Interviewer: The binder covers a helical surface of a bacterial RNA polymerase sigma factor, where hydrophobic side chains lie beside an acidic stretch. It is a 65-residue minibinder that makes contact through its second and third helices.

The target is: MVAIVDPDEDLVRRVGQGDPAAAQTLVSRKLPRILSLAQRMLGDAVEAEDVAQETMLKAWRQAPRWTPGKARFDTWLHRVALNLCYDRLRRRREIPTDTPPDRPDEGPAPDRGLLAAETGVRVTAALKRLPDRQREAIVLCHYQELSNIDAAALMEISVEALESLLSRGRRALRLALSDIGPGSIRGDGR

The starting binder is: MSEEFYKMMARYVEKFREAGMSDEEIEEEKEFFSRIIKTAKSEEEFKQILTFLAIILDKKLKLRR

How should we read the results?

Designer: All structures and outcomes here are computed, so the effects are plausible but untested by experiment. Each step makes one or more swaps in the incumbent, the best design so far, and is compared with it.

Interviewer: Start with Thr39Ser. The binder's Thr39 hydrogen-bonds to the target's Arg61.

Designer: Predicted affinity falls. Serine keeps the bond, so the contacts don't explain the loss. Threonine's methyl group may help hold the local structure.

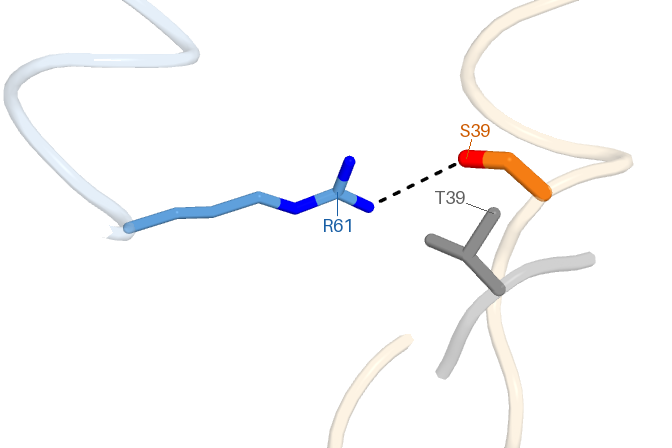
Thr39Ser beside the target's Arg61, with the old side chain gray, the new one orange and target residues blue. The close-ups each come from a single predicted structure, whose polar contacts are dashed; the text follows the consensus of the predictions, so the two can differ.

Interviewer: What about Glu45Trp? That glutamate, on the third helix, forms a salt bridge with the target's Arg61.

Designer: The predicted effect is strongly negative, and the binder has no reliable placement. Tryptophan removes the charge and adds bulk, either of which could be responsible.

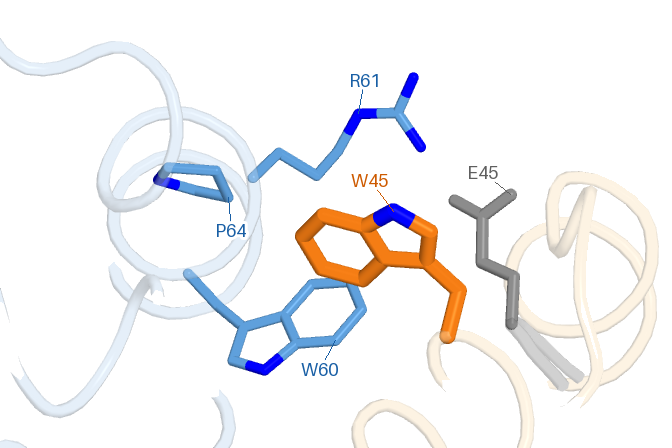
Glu45Trp with the target's Trp60, Arg61 and Pro64.

Interviewer: Glu29Gln comes with Phe52Arg. Glu29 hydrogen-bonds to the target's Gln53 near its Asp50, while Phe52 rests against target residues Ala23, Val27, Met56, Leu57 and Trp60.

Designer: The pair underperforms badly in silico, leaving the binding arrangement uncertain. Burying a charge in that hydrophobic patch is a likely cause, though the swaps can't be separated.

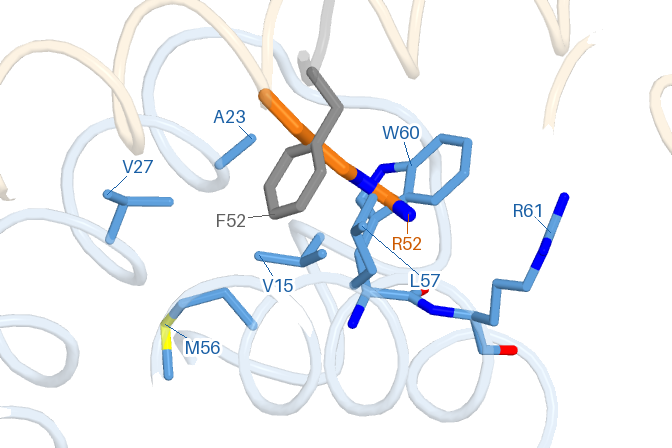
Phe52Arg laid onto the earlier design's pose, among target residues including Val27, Met56, Leu57 and Trp60.

Interviewer: Take Gln48Lys with Leu63Val. The binder's Gln48 lies against the target's Trp60, and its Leu63 against the target's Leu31.

Designer: Predicted affinity falls sharply, and no dependable complex emerges. An added positive charge or a shorter hydrophobic side chain might disturb the fit, but neither is isolated.

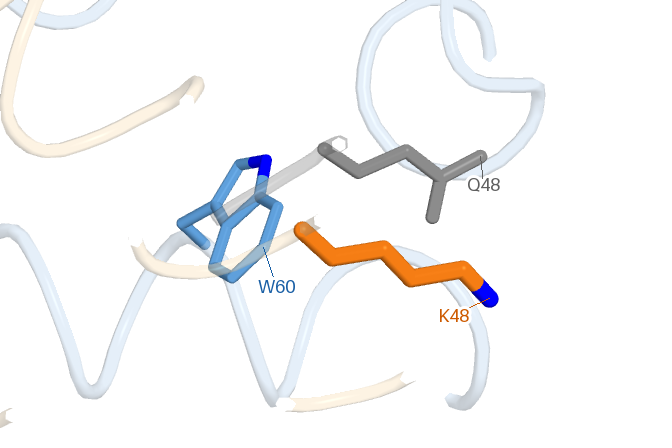
Gln48Lys beside the target's Trp60.

Interviewer: And Phe32His? This second-helix ring covers the target's Gln53, Glu54 and Leu57.

Designer: The predicted effect is about neutral, so the incumbent stays. Histidine meets the target's Asp50 and hydrogen-bonds to Gln53, perhaps offsetting the lost Leu57 contact. Elsewhere, the binder's Glu29 loses its hydrogen bond and Leu63 leaves the target's Leu31.

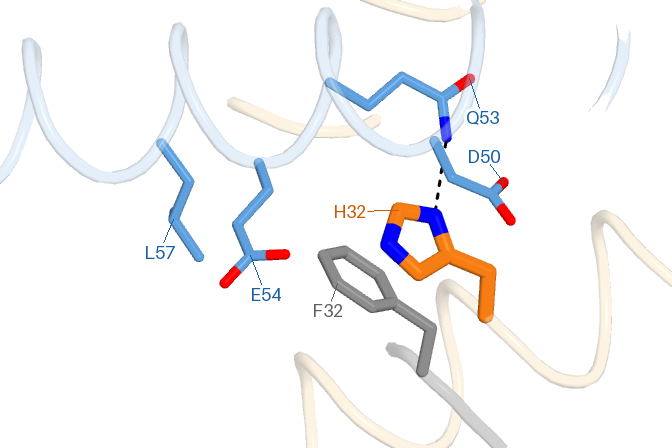
Phe32His with the target's Asp50, Gln53, Glu54 and Leu57.

Interviewer: In Lys60Ile, the old lysine both leans on the target's Gln53 and hydrogen-bonds to it.

Designer: This outperforms the incumbent in silico and replaces it. Isoleucine sits against the target's Glu49 and Gln53, the binder's Ile56 also reaches Gln53, and Thr39 gains a backbone hydrogen bond to the target's Arg61, although some other contacts lapse. A compact hydrophobic group probably fits the carbon portions of those polar side chains better than flexible lysine.

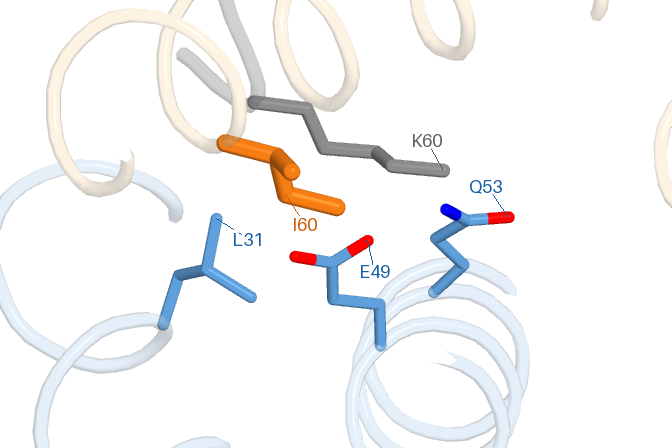
Lys60Ile with the target's Leu31, Glu49 and Gln53.

Interviewer: What does Ala40Leu do? The alanine is in a binder loop and only grazes the target's Arg61.

Designer: Predicted affinity falls steeply. Leucine finds no lasting partner, and the binder's Glu25 loses the target's Val46. The extra bulk may distort the loop and shift the helices, but the contacts alone don't establish that.

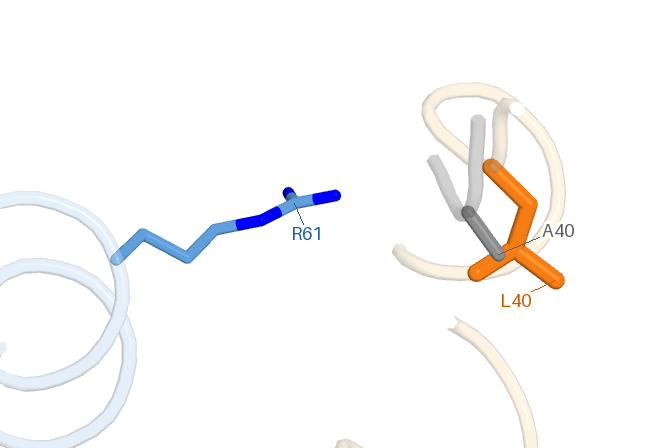
Ala40Leu near the target's Arg61.

Interviewer: Consider Glu45Asp with Ile55Val. Glu45 pairs with the target's Arg61, and Ile55 touches the target's Gln24 and Val27.

Designer: Together they have a large negative predicted effect. Both shorter residues keep those partners, and the binder's Ile49 even gains contact with Arg61, so there is no evident explanation. Aspartate and valine are both rather poor helix formers, which might matter.

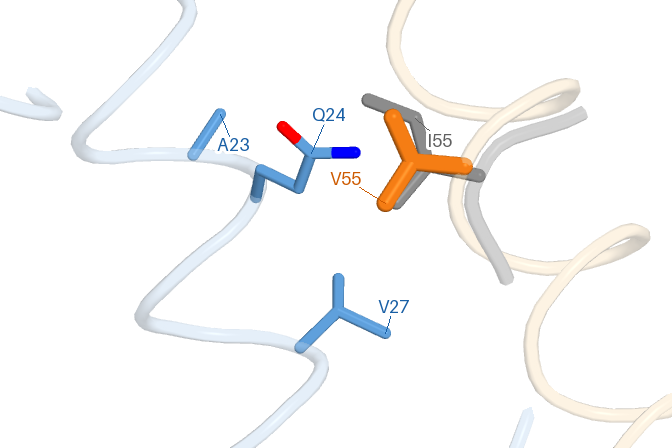
Ile55Val with the target's Ala23, Gln24 and Val27.

Interviewer: Now Glu28Arg with Ile56Leu. Glu28 has no persistent partner in the incumbent, while Ile56 lies against the target's Gln53, Met56 and Leu57.

Designer: Predicted affinity rises, and both swaps are carried forward. Arg28 lies along the target's Val46 and forms a salt bridge with Asp50. Leu56 keeps Gln53 and Met56 but gives up Leu57, and the binder's Glu29 regains its hydrogen bond. Matching the acidic surface plausibly helps, though this step can't divide the credit.

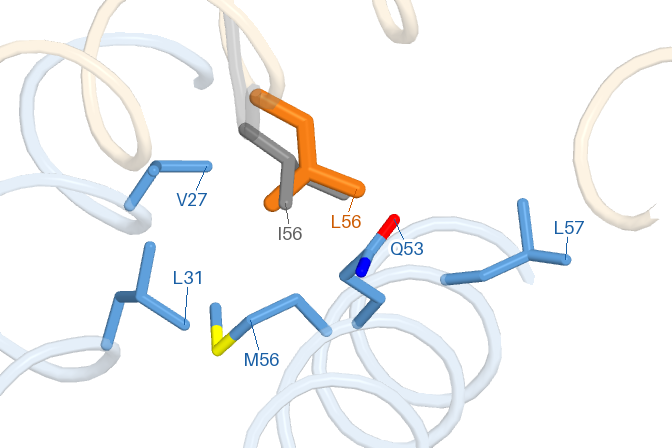
Ile56Leu with the target's Val27, Leu31, Gln53, Met56 and Leu57.

Interviewer: What happens with Arg28Glu alone, replacing that partner of the target's Val46 and Asp50 while Leu56 stays?

Designer: It underperforms in silico by a wide margin. Glutamate loses the salt bridge and just brushes Val46. This isolates position 28 and supports a role for positive charge opposite Asp50.

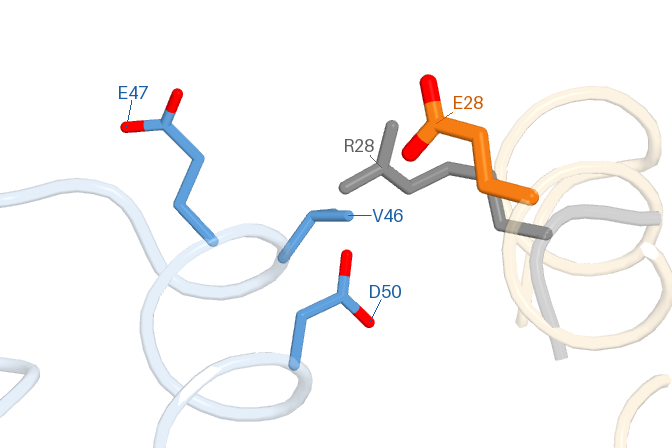
Arg28Glu with the target's Val46, Glu47 and Asp50.

Interviewer: And Thr51Gln, where the third-helix threonine scarcely reaches the target's Pro20?

Designer: Predicted affinity holds about steady, and the swap isn't kept. The longer glutamine does settle against Pro20, but this peripheral contact apparently adds little.

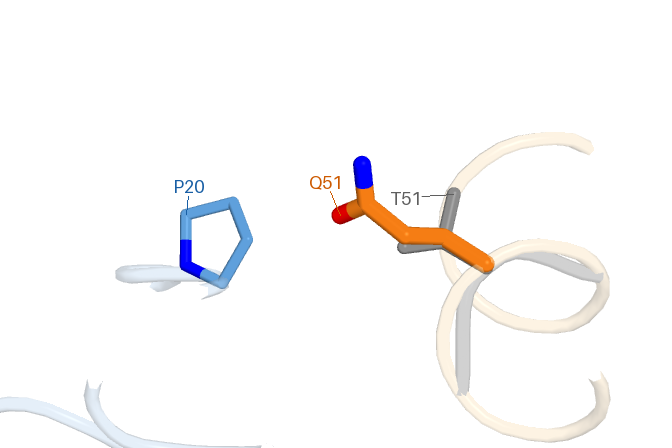
Thr51Gln beside the target's Pro20.

Interviewer: Glu29Leu is paired with Phe52Val. Glu29 bonds to the target's Gln53 near Glu49 and Asp50, and Phe52 fills the space by the target's Val27, Met56, Leu57 and Trp60.

Designer: The predicted effect is heavily negative, with no trustworthy docking position. Valine is probably too small for the space the ring fills. However, leucine also removes a hydrogen bond, so the blame remains uncertain.

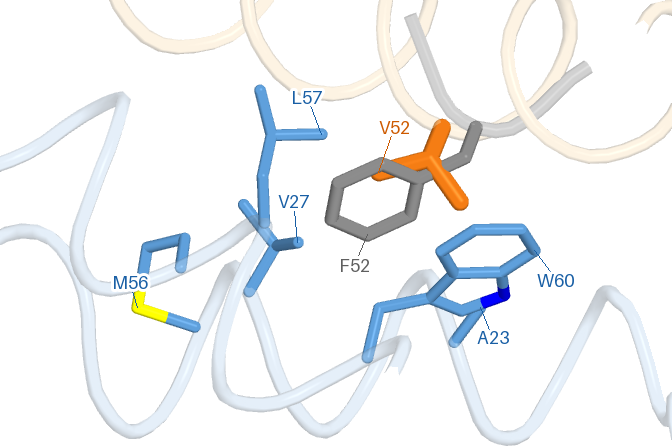
Phe52Val with the target's Ala23, Val27, Met56, Leu57 and Trp60.

Interviewer: How about Leu56Thr with Leu63Val? Leu56 touches the target's Gln53 and Met56, and Leu63 its Leu31 and Pro32.

Designer: The variant runs about level in silico, and the incumbent remains. Thr56 meets the target's Val27, Leu31 and Met56, Val63 moves to Leu35, and second-helix contacts rearrange. The new packing seems to compensate for the old. Valine is tolerable here, which casts suspicion on Gln48Lys in the earlier pair, although the backgrounds differ.

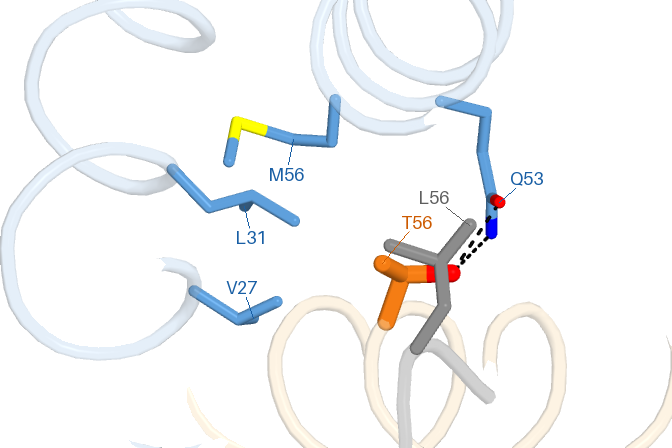
Leu56Thr with the target's Val27, Leu31, Gln53 and Met56.

Interviewer: Lys47Glu reverses a charge on the third helix, where the lysine makes no regular contact with the target.

Designer: Predicted affinity is essentially unchanged, so lysine stays. Glutamate finds no partner either, presumably because this position lies outside the interface.

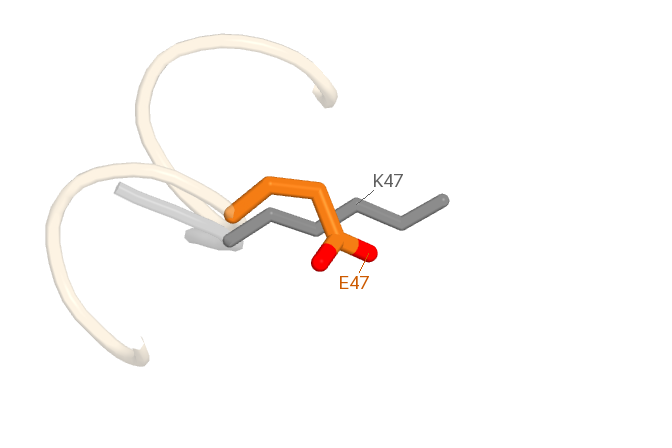
Lys47Glu, with no target residue close enough to draw.

Interviewer: What of Ile36Lys? This second-helix isoleucine rests on the target's Leu57.

Designer: It underperforms in silico. Lysine still touches Leu57 and adds a salt bridge with the target's Glu54, so the contacts give no clear reason. Possibly the bridge can't repay the cost of drawing a charge out of water beside a hydrophobic patch.

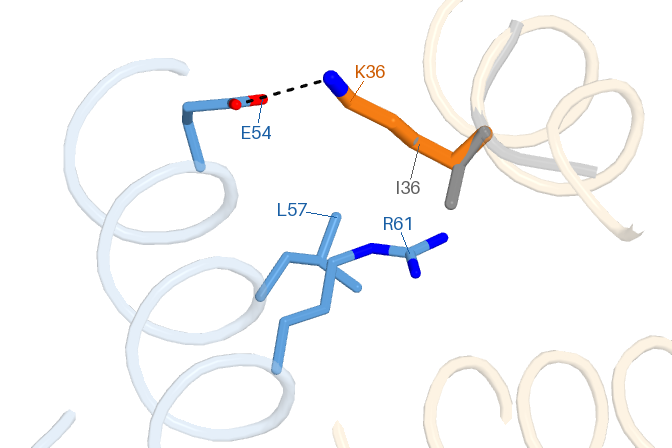
Ile36Lys with the target's Glu54, Leu57 and Arg61.

Interviewer: Then there is Glu29Lys. The glutamate hydrogen-bonds to the target's Gln53, close to its Glu49 and Asp50.

Designer: The predicted effect is positive, making this the incumbent. Lysine keeps the Gln53 bond and forms a salt bridge with Glu49. Turning repulsion into attraction likely outweighs the side effects: the binder's Arg28 leaves Val46, and its Glu25 now lies near the like-charged Glu49.

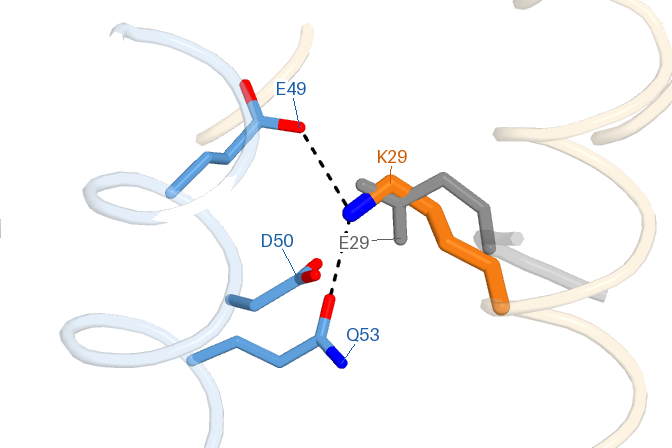
Glu29Lys with the target's Glu49, Asp50 and Gln53.

Interviewer: Take Phe32Arg with Gln48Ile. Phe32 spans the target's Gln53, Glu54 and Leu57, and Gln48 lies on its Trp60.

Designer: Predicted affinity falls. Arg32 forms salt bridges with the target's Asp50 and Glu54, hydrogen-bonds to Gln53 and retains Leu57, but it also approaches the target's positive Arg88. Ile48 hardly reaches Trp60. Repulsion, lost packing or both could outweigh the new bridges.

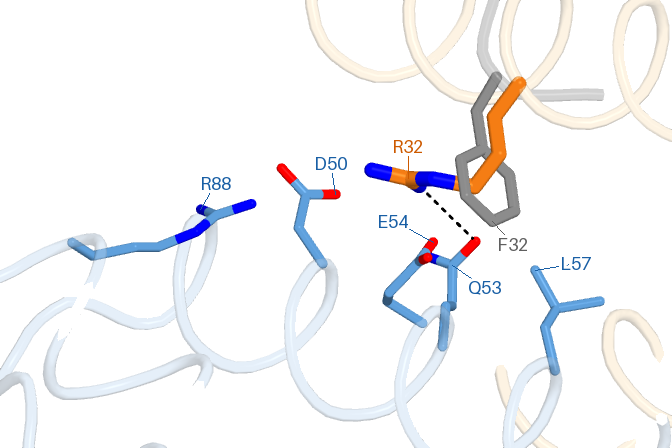
Phe32Arg with the target's Asp50, Gln53, Glu54, Leu57 and Arg88.

Interviewer: And Met21Ile, in a binder loop that only skims the target's Glu49?

Designer: There is no appreciable predicted effect, and methionine stays. Isoleucine makes no stable contact, and the original one probably contributes little.

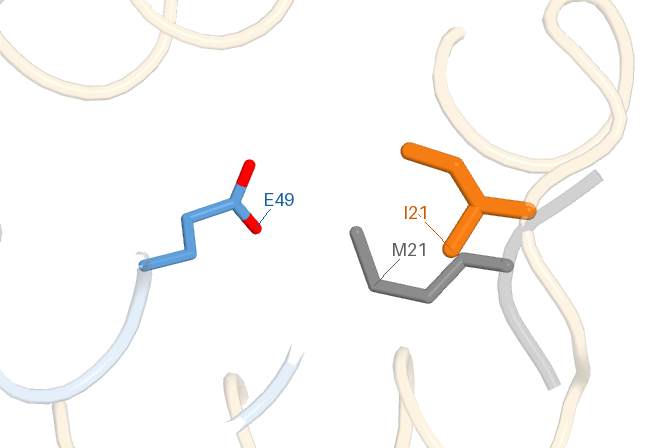
Met21Ile near the target's Glu49.

Interviewer: Which design comes out best overall?

Designer: The one carrying Glu28Arg, Glu29Lys, Ile56Leu and Lys60Ile. It far outperforms the starting binder in silico, and its interface is confidently predicted.

Its sequence is: MSEEFYKMMARYVEKFREAGMSDEEIERKKEFFSRIIKTAKSEEEFKQILTFLAILLDKILKLRR

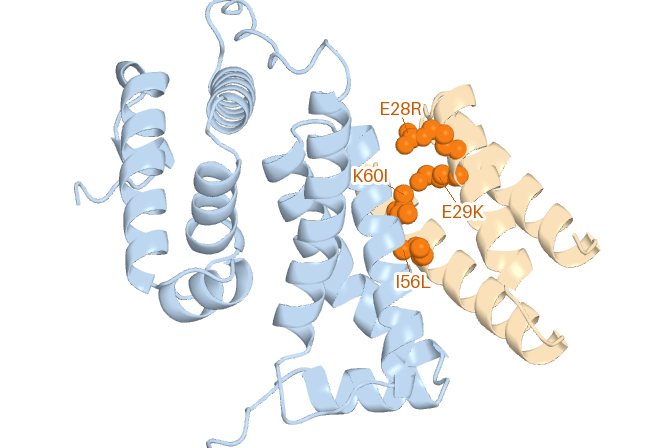
The final complex, with the target pale blue, the binder pale orange and the side chains that differ from the start as orange spheres.

Interviewer: So what does this target want from a binder?

Designer: The predictions favor hydrophobic packing with positive charges placed beside it. The binder's Phe52 occupies the target's patch of Val27, Met56, Leu57 and Trp60, and a large aromatic residue looks safest there, though both replacements come with another swap. Binder residues Phe32, Ile36, Gln48, Ile49, Ile55, Leu56, Lys59 and Leu63 extend the packing. Position 32 accepts histidine, and positions 56 and 63 together accept smaller residues.

At the target's acidic stretch, the predictions favor binder Arg28 opposite Asp50 and Lys29 opposite Glu49, which binder Arg64 also pairs with. They prefer isoleucine to lysine at binder position 60, against the target's Glu49 and Gln53. Near the target's Arg61, they support keeping binder Thr39, a small residue at 40 and Glu45, although its salt bridge isn't evident in the final model.

They argue against acidic residues at binder positions 28 and 29, bulk at 40 and 45, and lysine at 36, where a new salt bridge still leaves predicted affinity lower. The swaps at peripheral positions 21, 47 and 51 offer little either way.